# Binder mutations against a WYL domain-containing protein

The target is a WYL domain-containing protein from Enterococcaceae, and the binder is an 87-residue minibinder.

Target sequence: MYELFRFMYAGKEVTFTFRFWGIIEAALDKLPNGKVIKRYEDDSVIIEATAYDTGVIMWLLSQGKNVQVLSPPYFVEKIKLEIESMQKRYTT

Starting binder: GNVTKKEIEELLRELEEAIREIREIYEEGKRRGKPIPEPLEHAVENIVGHGEWYLEALKEDPDLYFPARRYLKRLREFRDALRKYFQ

A model of the two together, with the target as the first chain:
């Protein structure tokens, strides 16, 4: 049980990837275990990181169009639902 | 860089196998009626989902070989811990 505990605690954390068009150093400062795993010609990157999902969602949303969450599917869906809800605030 | 096509194909098979093993262990544990706390259910979903992302991403981008190989180690650690829990 104890060996699995750190994974169960990490289960409330999410290990995720996102494409990022913002300032890379700002993202790495915010995400203490973040790693750039791919670089693109437009200077965007894919970052892999681990964080508590509710807290990190707030930061990801704050980055606006500079973030696209790529995995895991559960986390992608969570972000999409929030964005859809935000969009509805602005539609008649 | 210097990663061969054979190395990539082997990593793809290893990722698939690790993911499959985790799912099999988890489902067998559920069938046996072992307790499944919500954090464990969440961990399984997240760890497997991220592994499946690497599997598909690596097929299209060999540059992800070393990050994906590092993640395979995490998958196997989780598999082994999960196996002990349901033993």
């Amino acid at each position: 049980m104890y060996e699995l505990f750190r994974f169960m605690y990490a289960g409330k954390e999410v290990t995720f990837t996102f494409r990022f068009w913002g300032i890379i150093e700002a993202a790495l400062d915010k995400l203490p275990n973040g790693k750039v795993i791919k670089r693109y010609e437009d200077d965007s990157v894919i970052i892999e990181a681990t964080a508590y999902d509710t807290g990190v969602i707030m930061w990801l949303l704050s980055q606006g169009k500079n973030v696209q969450v790529l995995s895991p599917p559960y986390f992608v869906e969570k972000i999409k639902l929030e964005i859809e809800s935000m969009q509805k605030r602005y539609t008649t | 860089g210097n990663v061969t096509k054979k190395e990539i194909e082997e990593l793809l098979r290893e990722l698939e196998e690790a993911i499959r093993e985790i799912r099999e262990i988890y489902e067998e544990g559920k069938r046996r009626g072992k307790p499944i706390p919500e954090p464990l259910e969440h961990a399984v979903e997240n760890i497997v989902g991220h592994g499946e992302w690497y599997l598909e991403a690596l097929k299209e981008d060999p540059d992800l070989y070393f990050p994906a190989r590092r993640y395979l180690k995490r998958l196997r650690e989780f598999r082994d811990a999960l196996r002990k829990y349901f033993q």

Every structure and every binding outcome described here is a computational prediction, not a laboratory measurement.

## I47A

The starting design is the first current lead. Its I47 sits on the binder's second helix and lies against the target's F7. The mutation I47A trims that branched, greasy side chain to a single methyl group. Does I47A leave binding intact?

No, it is predicted to impair binding severely. The modelling finds no reliable placement for A47 against the target, so there are no new contacts to read. A likely reason is the loss of hydrophobic bulk, which alanine cannot replace. The starting design remains the current lead.

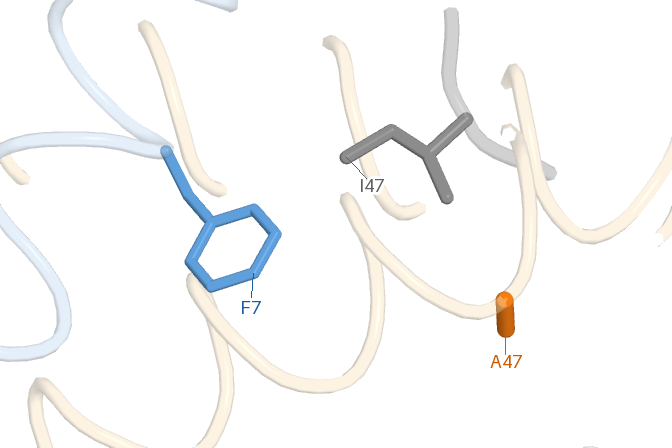
I47A laid onto the earlier design's pose, with the old side chain in gray, the new one in orange and the target's F7 in blue. Dashes in these pictures mark polar contacts in a single prediction; some don't hold up in repeat predictions, and the text doesn't count them.

## H42W

H42, also on the second helix, uses its side chain to hydrogen-bond to the backbone of the target's G11, and it touches G11 and Y74 as well. H42W swaps it for a larger aromatic residue. What is the binding outcome of H42W?

No meaningful shift is predicted. W42 keeps its contact with Y74 and gains one with K12, but the hydrogen bond to G11 is gone, and the binder's P37 no longer touches M8. The broader aromatic surface may make up for the lost polar contact. The current lead stays as it was.

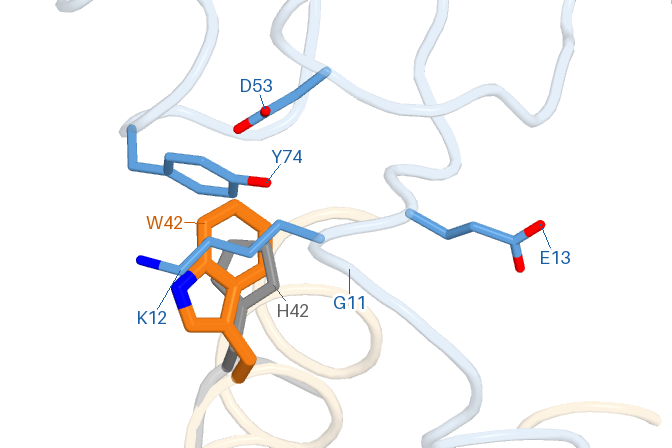
H42W beside the target's G11, K12, E13, D53 and Y74.

## P39L

P39 belongs to the second helix and rests on the target's M8. P39L replaces the compact proline ring with a longer, flexible hydrophobic chain. Tighter or looser binding after P39L?

Neither, really, according to the prediction. L39 still covers M8 and now reaches K12 too. Both residues are hydrophobic, which probably explains why the exchange is tolerated, while the extra contact appears to add little. The starting design is still the current lead.

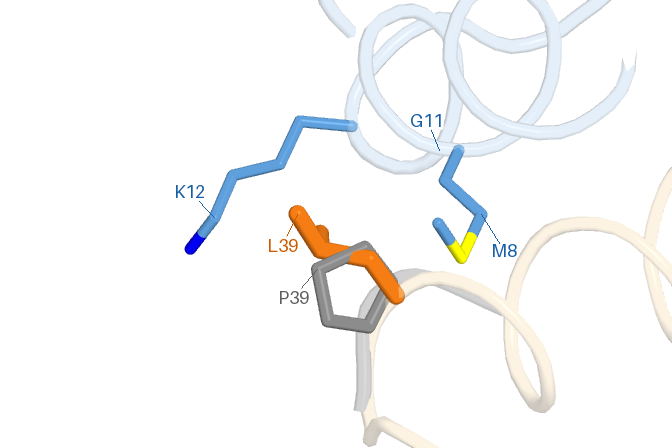
P39L with the target's M8, G11 and K12.

## Q87S

Q87 is the last residue of the binder, in a loose tail with no lasting contact to the target. Q87S shortens the side chain but keeps it polar. For the Q87S variant, in which direction does binding to the target change?

There is no directional change in the prediction. S87 makes no steady contact either. A residue that never settles on the target has little to lose there, so the flat result is unsurprising. The current lead does not change.

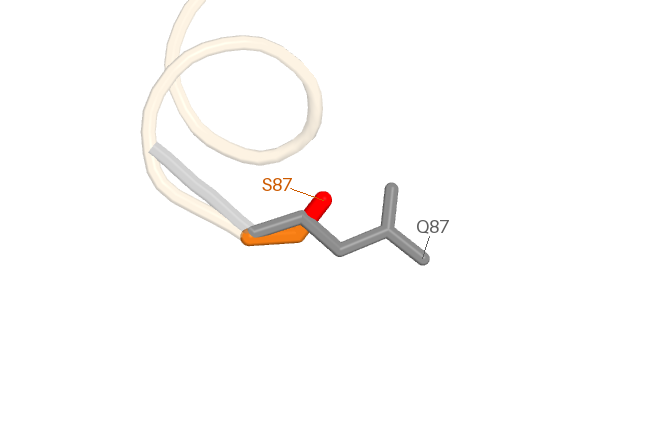
Q87S at the end of the binder, with no target residue close enough to be drawn.

## L64I

L64 sits on the binder's third helix and packs against the target's I37. L64I keeps the side chain the same size and just as greasy, but moves the branch closer to the backbone. Does L64I leave binding intact?

Yes, the computed binding is essentially untouched. I64 leans on K38 instead of I37, and elsewhere the binder's H42 gains a hydrogen bond to Y74. With size and hydrophobic character both preserved, a small effect is plausible. The starting design remains the current lead.

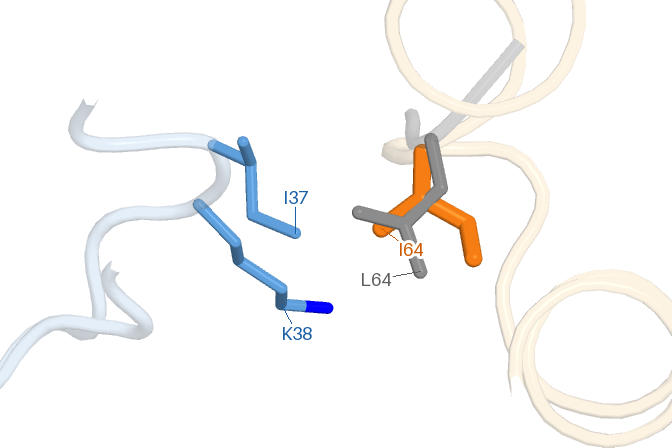
L64I beside the target's I37 and K38.

## P37I

P37 lies in the loop leading into the second helix, where it touches the target's M8. P37I offers another hydrophobic residue, but without proline's closed ring. What is the binding outcome of P37I?

A reduction, and a large one, is predicted. The variant has no dependable pose, so no contact for I37 can be trusted. Since isoleucine is also hydrophobic, a lack of greasiness is an unlikely cause. The loop may instead depend on proline's rigidity. The current lead is unchanged.

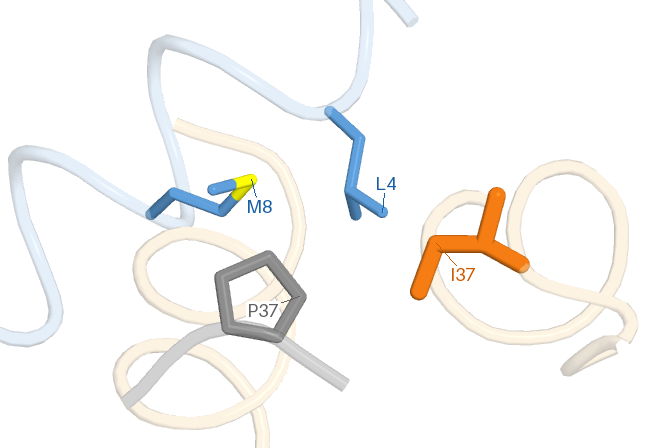
P37I laid onto the earlier design's pose, near the target's L4 and M8.

## Y85W

Y85, near the end of the third helix, touches the target's M1 and L4. Y85W exchanges one large aromatic residue for a larger one. Tighter or looser binding after Y85W?

Neither, in the prediction. W85 keeps L4 and trades M1 for M8. Further away, the binder's E45 now meets Y74, the side chain of N46 hydrogen-bonds to the backbone of T15, and R70 lets go of K35. Both side chains are aromatic and can cover greasy target residues, which may be why the result holds steady. The starting design is kept as the current lead.

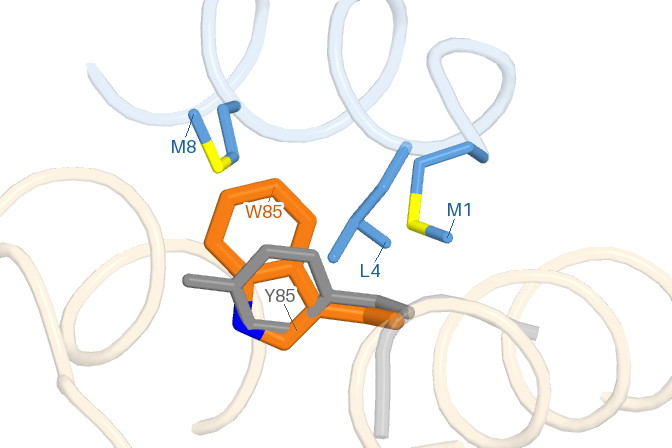
Y85W with the target's M1, L4 and M8.

## E77Q

E77 is on the third helix and forms a salt bridge with the target's R6. E77Q keeps nearly the same shape but removes the negative charge. For the E77Q variant, which way does binding to the target move?

No directional change is predicted. Q77 lies against F7 rather than pairing with R6, and the binder's K84 also loses its salt bridge with E3. The new contact with F7 may offset the lost charge pairing, so this particular salt bridge looks dispensable. The current lead stays in place.

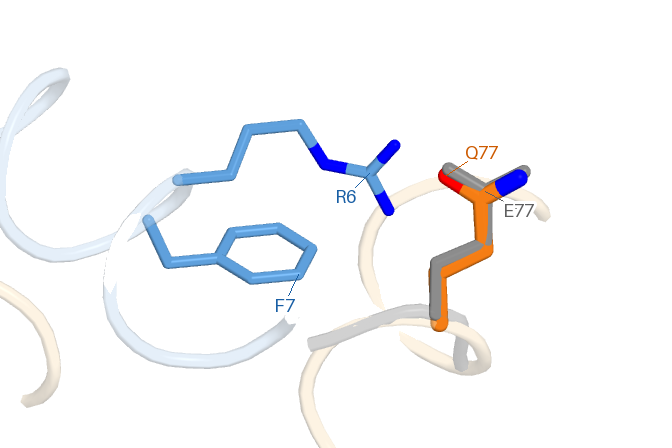
E77Q beside the target's R6 and F7.

## R70E

R70, on the third helix, rests against the target's K35 even though both carry positive charge. R70E reverses the binder's charge, which on paper should suit K35 better. Does R70E leave binding intact?

Yes, the predicted binding is about the same. E70 only grazes K35, so the favorable pairing that the charges suggest does not take shape in the model. The shorter side chain may gain in charge what it loses in contact. The starting design continues as the current lead.

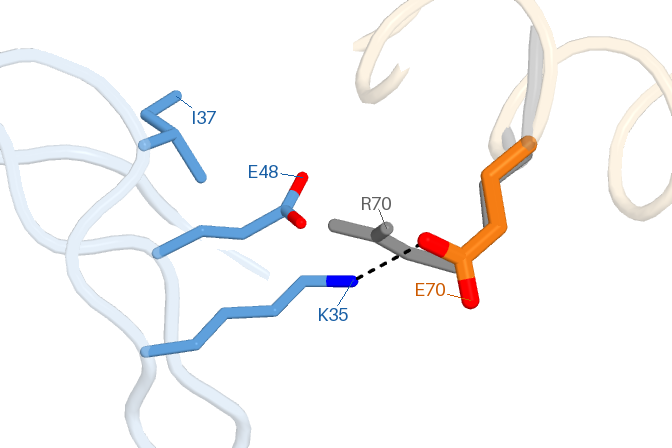
R70E near the target's K35, I37 and E48.

## P37Y

This mutation returns to P37, the loop residue that touches the target's M8 in the current lead. P37Y brings in a large aromatic side chain. What is the binding outcome of P37Y?

A large reduction is predicted. As with isoleucine, the modelling gives no trustworthy pose for the variant. Two quite different side chains have now failed here, which fits the idea that proline's stiffness matters more than the surface it offers to M8. The current lead is not replaced.

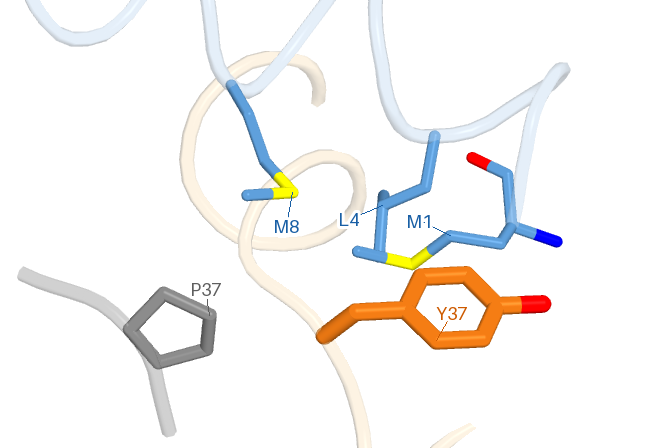
P37Y laid onto the earlier design's pose, near the target's M1, L4 and M8.

## W53N

W53, on the second helix, spreads over five target residues: T17, I37, I46, L70 and S71. W53N replaces this broad aromatic side chain with a small polar one. Tighter or looser binding after W53N?

Much looser, according to the prediction, and N53 has no confidently modelled position. Asparagine has neither the size nor the hydrophobic character to cover I37, I46 and L70, which is the likely reason for the drop. The starting design remains the current lead.

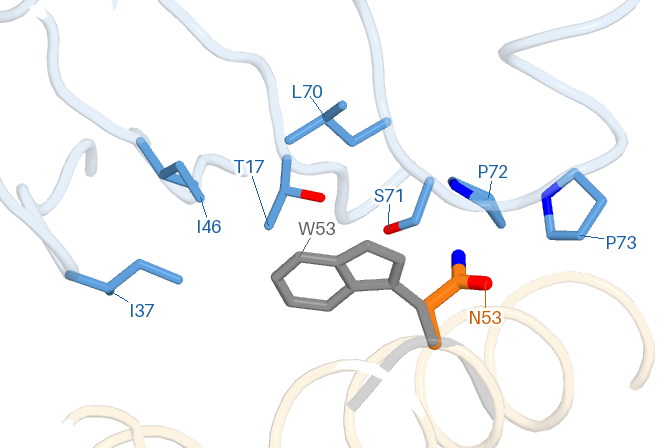
W53N laid onto the earlier design's pose, with the target's T17, I37, I46, L70, S71, P72 and P73.

## W53Y

The same tryptophan, with the same five target contacts, is now exchanged for tyrosine. W53Y keeps an aromatic ring but makes it smaller and adds a hydroxyl group. For the W53Y variant, what is the direction of any change in binding to the target?

Downward: binding is predicted to deteriorate plainly, though less than with asparagine. Again the pose is too uncertain to list contacts. The ordering fits a site that rewards aromatic bulk, with tyrosine retaining only part of what tryptophan supplies. The current lead stands.

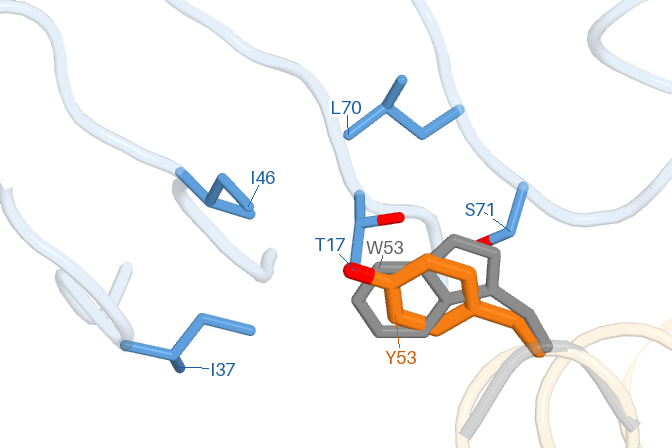
W53Y beside the target's T17, I37, I46, L70 and S71.

## K84R

K84, late in the third helix, forms a salt bridge with the target's E3. K84R keeps the positive charge on a larger head group. Does K84R leave binding intact?

Yes, the predicted binding is essentially untouched. R84 holds the salt bridge and also rests against E3. Because the charge is preserved, so is the main interaction, and the added contact seems to bring no clear benefit. The starting design is still the current lead.

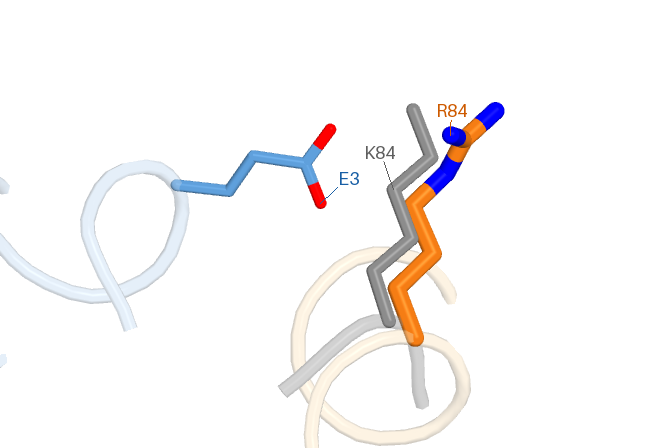
K84R with the target's E3.

## L40A

L40, on the second helix, covers the target's L4 and M8. L40A cuts the side chain back to a methyl group. What is the binding outcome of L40A?

A plain reduction is predicted. A40 has no reliable modelled position, so the contacts cannot show what went wrong. Losing cover over L4 and M8 is one possibility, but it remains untested here. The current lead is unchanged.

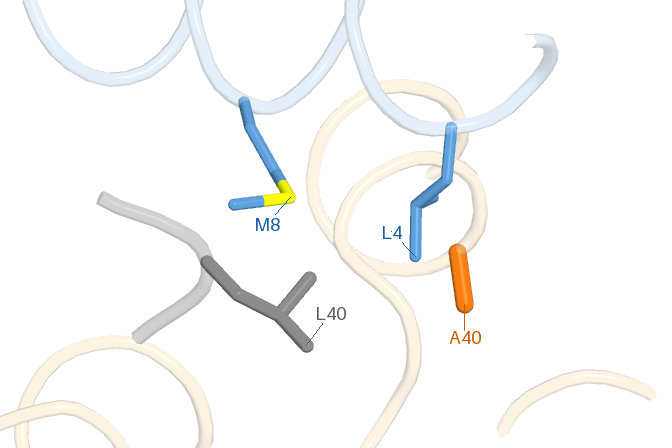
L40A laid onto the earlier design's pose, near the target's L4 and M8.

## L64F

L64, on the third helix, packs against the target's I37. L64F puts a larger, flat aromatic ring in its place. Tighter or looser binding after L64F?

Tighter, by a plain margin in the prediction. F64 keeps I37 and adds K38 and I46, while the binder's D61 loses its packing contact with K38. The larger hydrophobic surface probably accounts for the gain, whereas isoleucine, no bigger than leucine, brought none. The design carrying L64F becomes the current lead.

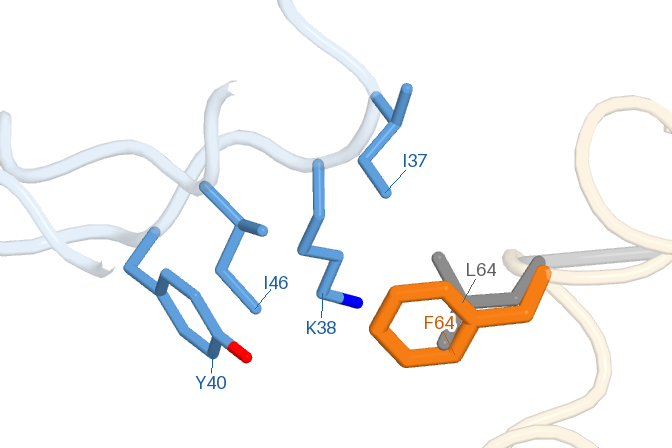
L64F beside the target's I37, K38, Y40 and I46.

## L40S

Position 40 is mutated again, now with F64 in place. L40 covers the target's L4 and M8, and L40S replaces it with a small polar residue. For the L40S variant, which direction does binding to the target take?

Upward: binding is predicted to improve plainly. S40 touches M8 but not L4. Elsewhere, the binder's R74 gains hydrogen bonds to T15 and T50 but leaves F7, W53 regains I46, I47 also leaves F7, and A81 leaves E3. The new hydrogen bonds may help, but the contacts do not explain why serine succeeds where alanine did not, and alanine was tried without F64. The design with L64F and L40S is now the current lead.

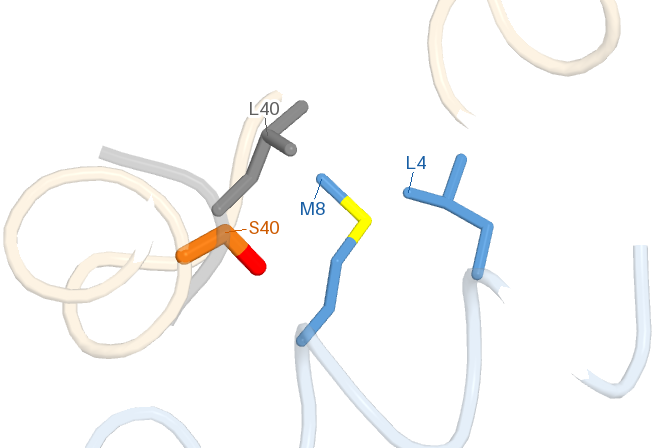
L40S with the target's L4 and M8.

## R69K

R69 is on the third helix and has no steady contact with the target. R69K keeps the positive charge on a slimmer side chain. Does R69K leave binding intact?

Yes, and the prediction is that it plainly improves it. K69 does not settle on the target either, and the only listed change is that W53 loses I46 again. The contacts offer no explanation for the gain. R69K is carried forward with L64F and L40S as the current lead.

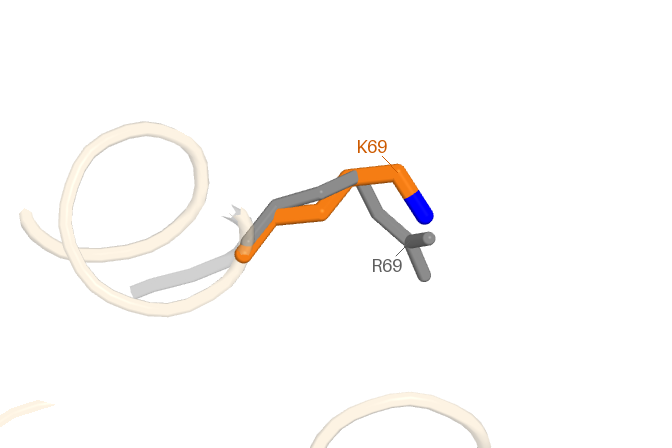
R69K on the third helix, with no target residue close enough to be drawn.

## H50Q

In the current lead, H50 on the second helix packs against the target's T15, F16 and T17 and hydrogen-bonds to E48 and S71. H50Q keeps a polar side chain but removes the aromatic ring. What is the binding outcome of H50Q?

A large reduction is predicted. Q50 still meets T15 and F16 and bonds to S71, but loses T17 and the hydrogen bond to E48. Nearby, S40 leaves F7, A43 leaves A10 and N46 leaves P72. Glutamine probably cannot combine ring packing with both polar contacts as histidine does. The current lead is kept.

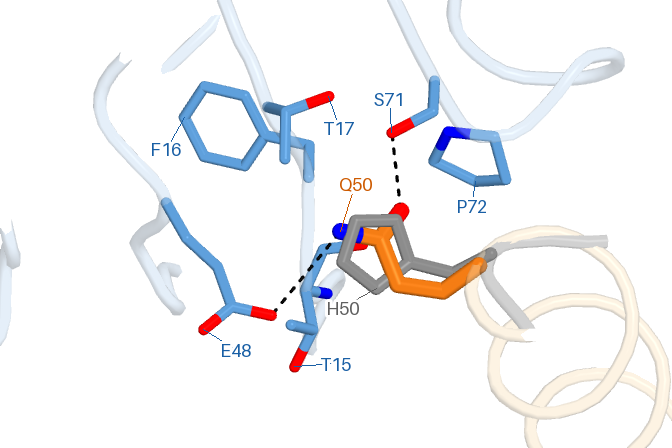
H50Q beside the target's T15, F16, T17, E48, S71 and P72.

## The best design

The overall best is the starting design with L64F, L40S and R69K, predicted to bind far better than the start.

Final binder: GNVTKKEIEELLRELEEAIREIREIYEEGKRRGKPIPEPSEHAVENIVGHGEWYLEALKEDPDFYFPAKRYLKRLREFRDALRKYFQ

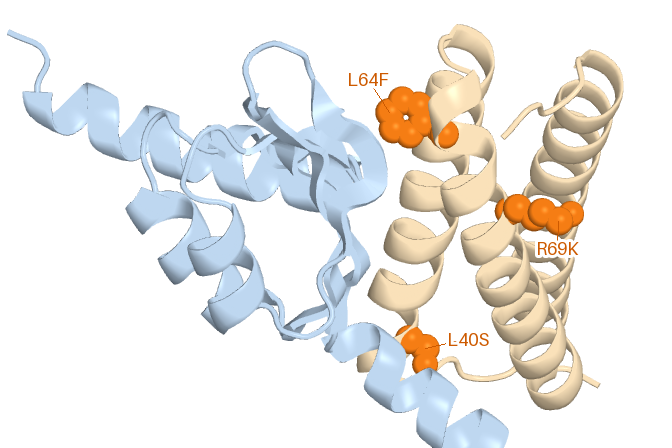
The whole final complex, with the target in pale blue, the binder in pale orange and the side chains that differ from the start as orange spheres.

## What this target wants from a binder

The predictions favor a broad aromatic residue at binder position 53, over the target's T17, I37, L70 and S71. Tryptophan does best, tyrosine loses ground and asparagine loses far more. Position 64 favors phenylalanine, which spreads over I37, K38 and I46. Leucine and isoleucine are weaker there. At position 50, histidine joins packing on T15, F16 and T17 with hydrogen bonds to E48 and S71, and glutamine is a poor substitute.

Two positions favor being left alone, for less obvious reasons. P37 tolerates neither isoleucine nor tyrosine, yet its contact with M8 can vanish without harm, as H42W shows, so its value may lie in shaping the loop. I47 should not be cut to alanine, although its contact with F7 is absent from the final design. It may matter partly for the binder's own packing.

Position 40 calls for caution. Serine is favored alongside F64, while alanine fared worse beside L64, so no simple rule about size follows. The benefit of lysine at 69 is likewise unexplained.

Positions 39, 42, 70, 77, 84, 85 and 87 tolerate the changes tried, at least in the starting design. Charge pairing at the rim, such as K84 with E3, looks compatible with binding but is not where the predicted gains arise. The binder's D61 and D63 both pair with K38 in the final design, but neither was mutated, so their importance remains open. Above all, the predictions advise against shrinking W53, stripping the ring from H50 or replacing P37.